User: The target is a VapC family toxin from a Bryobacterales type II toxin-antitoxin system, possibly just one domain. Its site spans helices and loops, mixing hydrophobic and acidic side chains.

Target: MQAFVLDVSACLPWCFEDEFSPLADQALDWAAEGSTLHFPAIWPLEIGNALHQAVRRQRITQEQAGRFLQELGNFLFHIHPPPDLFKLPTLLDLSRRHGLTVYDAAYLDLAMRLALPVATQDEALIRACTGVNVPLVGPTALPPE

Starting minibinder: SFELAREIVEPIFEEFLEEYRRRNGEDADRVERRLESSFNRIVMSFFLNGDLDSVVRQLERAV

What does the binder swap R41→K do?

Reply: Every structure and outcome here is computed, so each is a plausible guess rather than a measurement.

R41→K is expected to help, giving a new current lead. On binder helix 2, arginine forms a salt bridge with target D25. Lysine instead rests against target W14 and hydrogen-bonds to the backbone of P13, F16 and E19, whose carbonyls probably suit its compact charged tip. Binder S38 picks up a hydrogen bond to target D25.

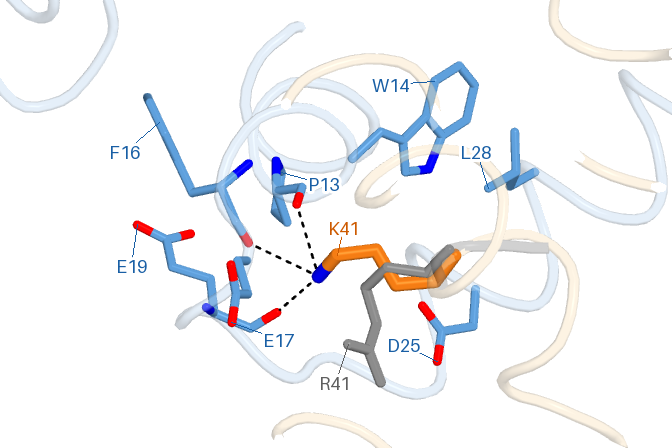
R41→K near target P13, W14, F16, E19 and D25, with the old side chain gray, the new orange and target residues blue. Each close-up shows one of several predicted models, with close polar atoms joined by dashes; a bond that most other predictions lack is treated as absent in the text.

User: And F2→Y, on helix 1?

Reply: Predicted affinity falls, so F2 stays. Either ring touches target E71, but binder M44 loses contact with target W14, a possible indirect cost of the added hydroxyl.

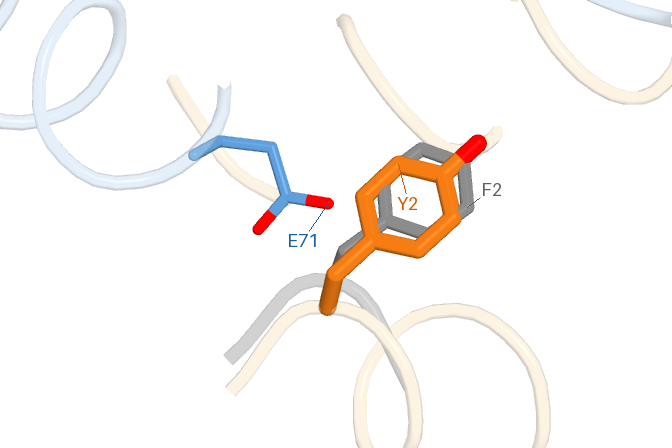
F2→Y beside target E71.

User: What about S37→N/L48→I, on helix 2?

Reply: Predicted binding is about the same, and neither is kept. Binder position 37 only grazes target D25 and D29 either way. Isoleucine trades packing against target R67 for Q64, while preserving the C15 and F68 contacts and a backbone hydrogen bond to R67.

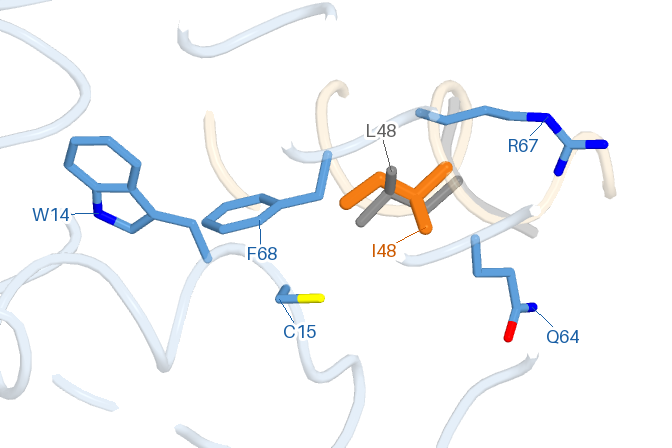
L48→I among target C15, Q64, R67 and F68.

User: How does S45→Q/F47→L fare on that helix?

Reply: It is a better predicted binder and becomes the current lead. Serine hardly reaches target E17, whereas the longer glutamine lies against it and hydrogen-bonds to the backbone of W14 and C15. Binder position 47 shifts from target R67 to E71. The new bonds may explain the gain, though neither swap is isolated.

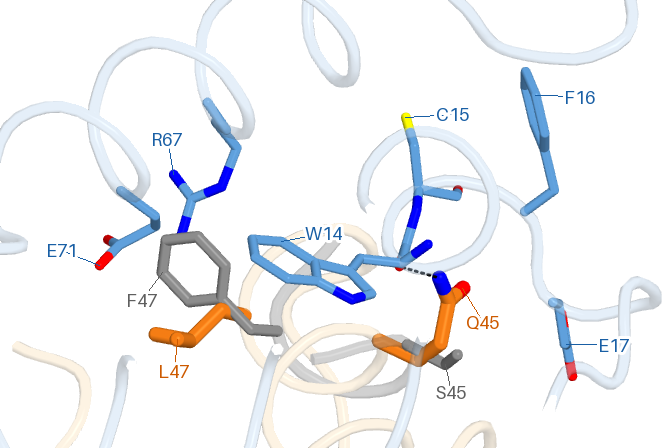
S45→Q/F47→L with target W14, C15, E17, R67 and E71.

User: Next is S1→K/Q45→Y.

Reply: The pair is expected to hurt greatly and is dropped. The binder's first residue remains peripheral. Tyrosine hydrogen-bonds to target E17 but gives up glutamine's bonds to the W14 and C15 backbone, the likelier cause. Binder R57 also loses its salt bridge to target E17.

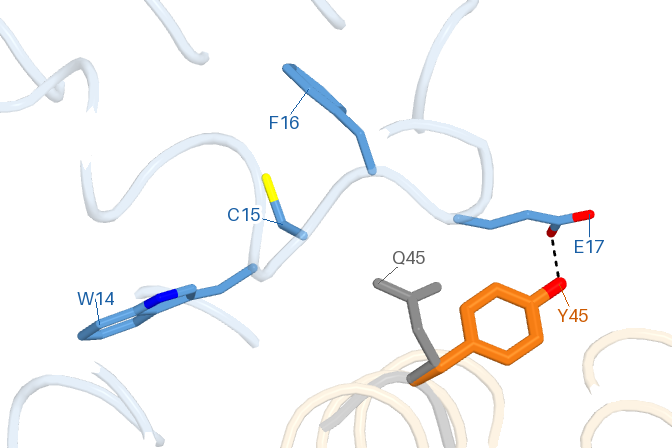
Q45→Y beside target W14, C15 and E17.

User: What happens with R61→S, on helix 3?

Reply: Predicted affinity hardly moves, so the current lead stands. Arginine's packing and salt bridge with target E17 give way to a faint touch on F20, suggesting that this bridge adds little.

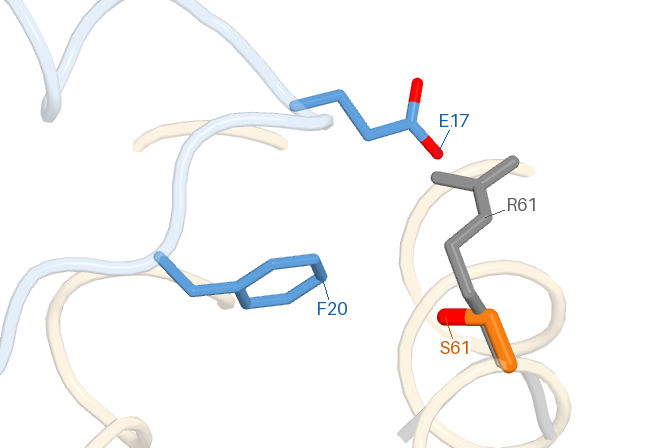
R61→S near target E17 and F20.

User: And N40→P/L48→I?

Reply: Little change in binding is predicted, and neither carries forward. On helix 2, proline touches target L28 and D29 but lacks asparagine's hydrogen bond to D29. Isoleucine adds contact with target Q64 and a backbone bond to R67, while binder S38 loses its bond to target D25. Gains and losses may cancel.

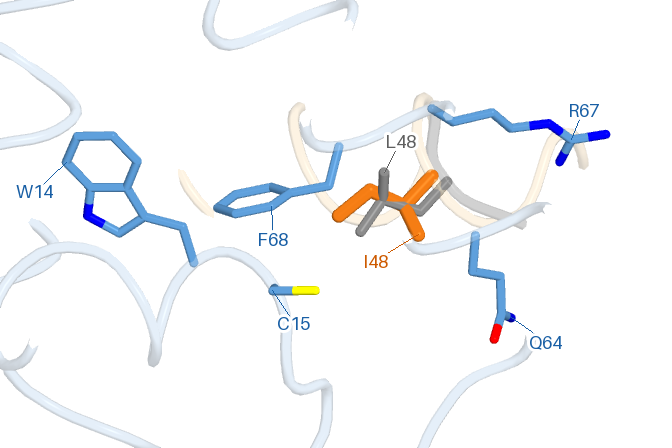
L48→I with target C15, Q64, R67 and F68.

User: What about a round with S37→G/L48→I?

Reply: This design is predicted to bind more tightly, so both swaps stay. Isoleucine again meets target C15, Q64 and F68, with a backbone bond to R67. Glycine, like serine, merely brushes target D25 and D29. Since the earlier pairings with I48 are neutral, the contacts don't explain this gain.

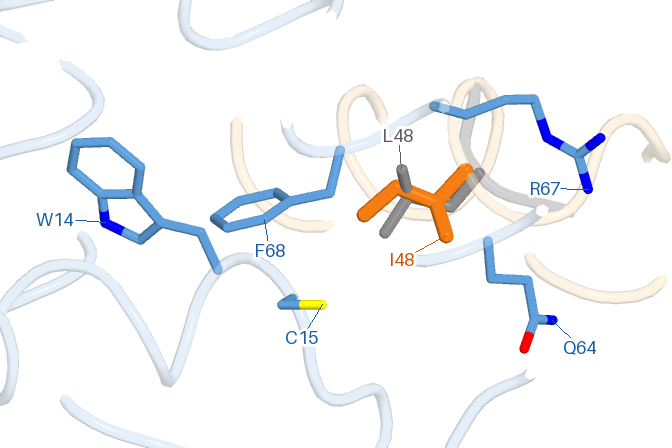
L48→I against target C15, Q64, R67 and F68.

User: How about N40→H/R61→F/A62→L?

Reply: Predicted affinity rises, and all three join the current lead. Histidine retains the contact with target L28 and the hydrogen bond to D29, and also reaches A32. On helix 3, phenylalanine leaves target E17 to lie along D18, E19 and F20, while leucine meets F20 where alanine has no stable contact. Broader surface burial probably helps, but the credit can't be divided.

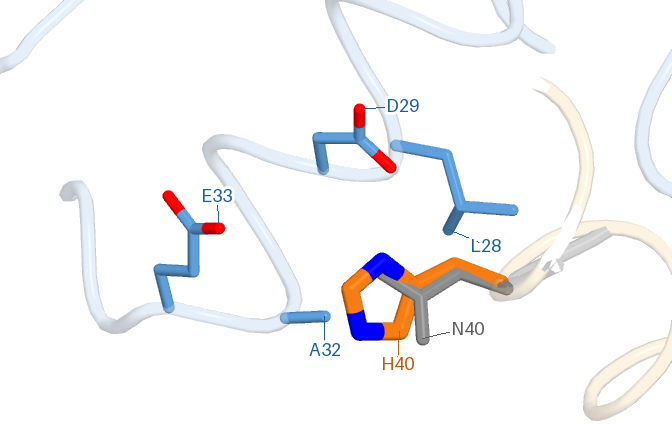
N40→H beside target L28, D29 and A32.

User: What does S38→N do on helix 2?

Reply: It is expected to reduce affinity sharply, so serine stays. The hydrogen bond to target D25 disappears, and asparagine only skims F20 and D25. Binder R34, K41 and F61 lose contacts too. The larger amide apparently fits poorly despite being polar.

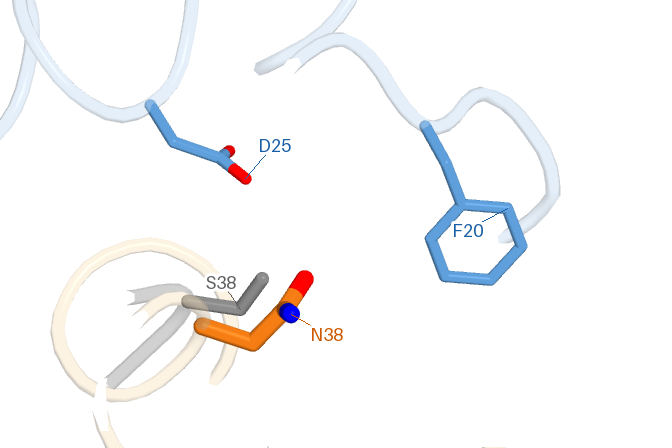
S38→N near target F20 and D25.

User: And S38→A?

Reply: It is a poorer predicted binder and is set aside. Alanine is small but lacks the hydroxyl that bonds to target D25, so the bond itself seems to matter. Binder R34 and F61 again lose packing against the target loop.

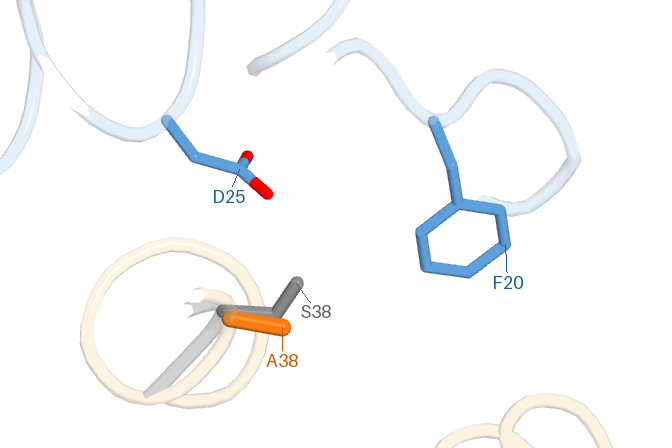
S38→A near target F20 and D25.

User: What about R33→L/S38→W?

Reply: The pair is predicted to bind far more weakly and is discarded. Binder position 33, on helix 2, has no lasting target contact either way. Tryptophan spreads over target F20, S21, P22, D25 and A141 and bonds to the L142 backbone. Yet the hydrogen bond to D25 is gone, and binder R34 and F61 lose packing, which the added contacts apparently cannot offset.

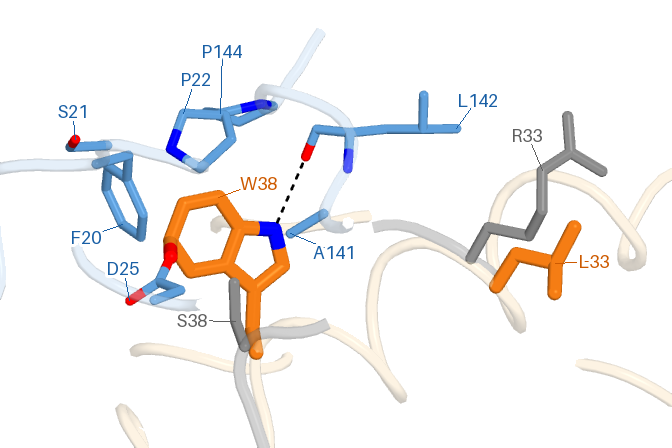
R33→L/S38→W with target F20, P22, D25, A141 and L142.

User: How does R34→G/M44→L/I48→V fare?

Reply: Predicted affinity falls steeply, so none is kept. Each swap removes packing from helix 2: glycine loses target F20, leucine misses F75, and the shorter valine no longer reaches C15. Thinner hydrophobic coverage is a plausible cause, though no single swap can be blamed.

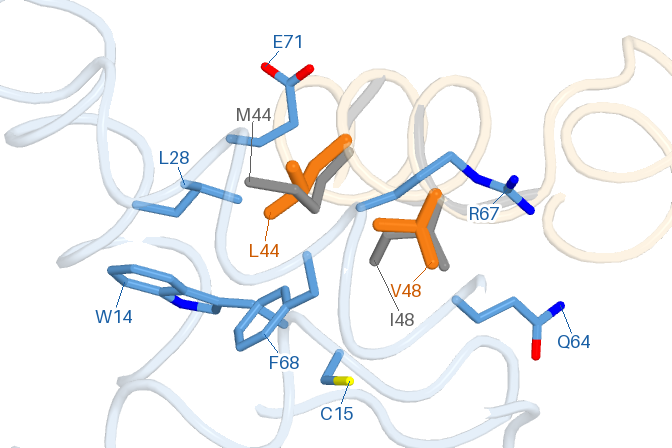
M44→L/I48→V among target W14, C15, L28, Q64 and F68.

User: And Q45→F/Q58→M/L62→E?

Reply: Together they are expected to hurt badly, and the current lead holds. Phenylalanine cannot make glutamine's bonds to the target W14 and C15 backbone. On helix 3, methionine forfeits the bond to target E17's backbone, while glutamate gives up close packing against F20 and brings negative charge toward an acidic loop. Any of these could contribute.

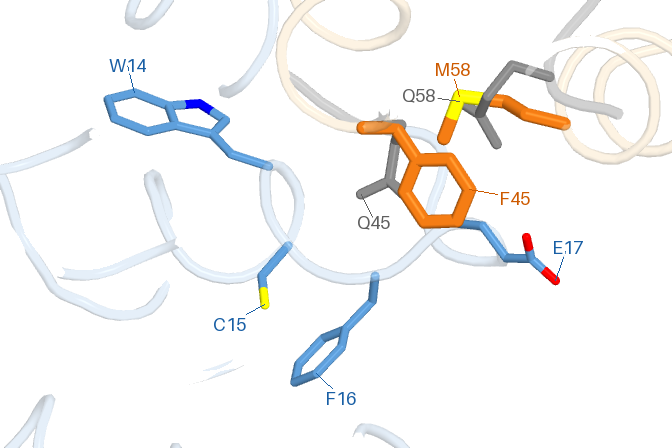
Q45→F/Q58→M beside target W14, C15 and E17.

User: What does R6→S do?

Reply: Predicted binding is essentially unchanged, and R6 remains. This helix 1 arginine only brushes target A32, and serine makes no consistent contact, so there seems little to lose.

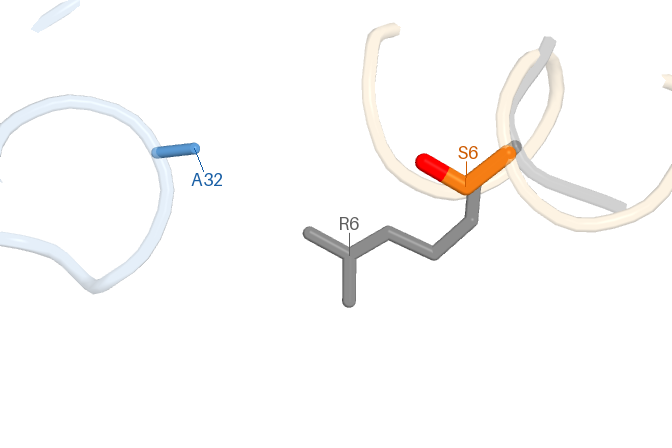
R6→S near target A32.

User: How about F2→Y/Q58→D?

Reply: This is a much poorer predicted binder, and both swaps are dropped. Tyrosine keeps contact with target A32 but loses F75. Aspartate loses the bond to target E17's backbone and sits near its negative side chain, suggesting repulsion. F2→Y is unfavorable alone in an earlier round, so both may contribute.

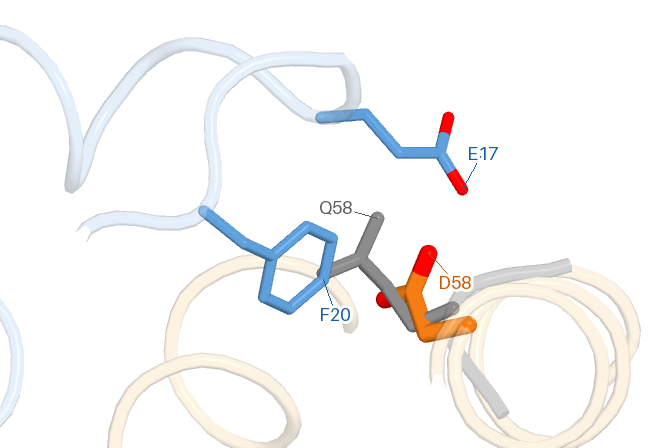
Q58→D beside target E17 and F20.

User: Which design is best overall?

Reply: The current lead, carrying S37→G/N40→H/R41→K/S45→Q/F47→L/L48→I/R61→F/A62→L. It is predicted to bind far more tightly than the start, with a confidently modelled interface.

Final sequence: SFELAREIVEPIFEEFLEEYRRRNGEDADRVERRLEGSFHKIVMQFLINGDLDSVVRQLEFLV

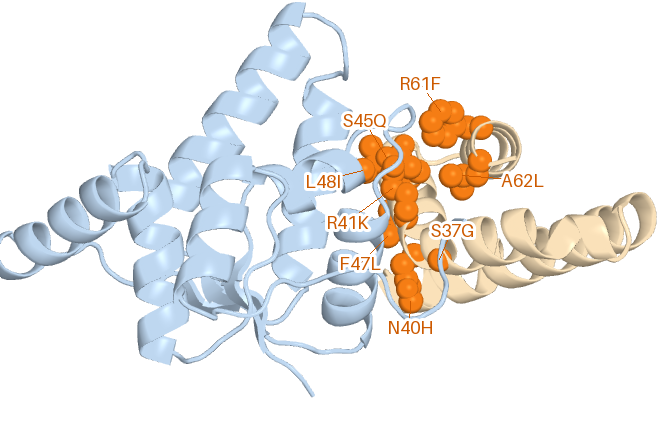
The final complex, with the target pale blue, the binder pale orange and side chains that differ from the start as orange spheres.

User: So what does this target want from a binder?

Reply: The predictions favor well-placed polar groups on binder helix 2: lysine at 41 and glutamine at 45 for the target backbone between P13 and E19, and serine's small hydroxyl at 38 for target D25. Around them, binder H40, M44, L47 and I48 cover a target surface including W14, C15, L28, F68, E71 and F75.

On helix 3, they favor a neutral amide at 58 for target E17's backbone, and hydrophobic residues at 61 and 62 against target F20. Support is most direct for binder K41, S38 and F2, where single swaps isolate the effect; the other preferences come from combined swaps.

The predictions argue against replacing binder S38, adding a hydroxyl to F2 or placing an aromatic ring at 45. More tentatively, they disfavor shorter side chains at 34, 44 and 48, and acidic ones at 58 or 62 beside the target's acidic loop.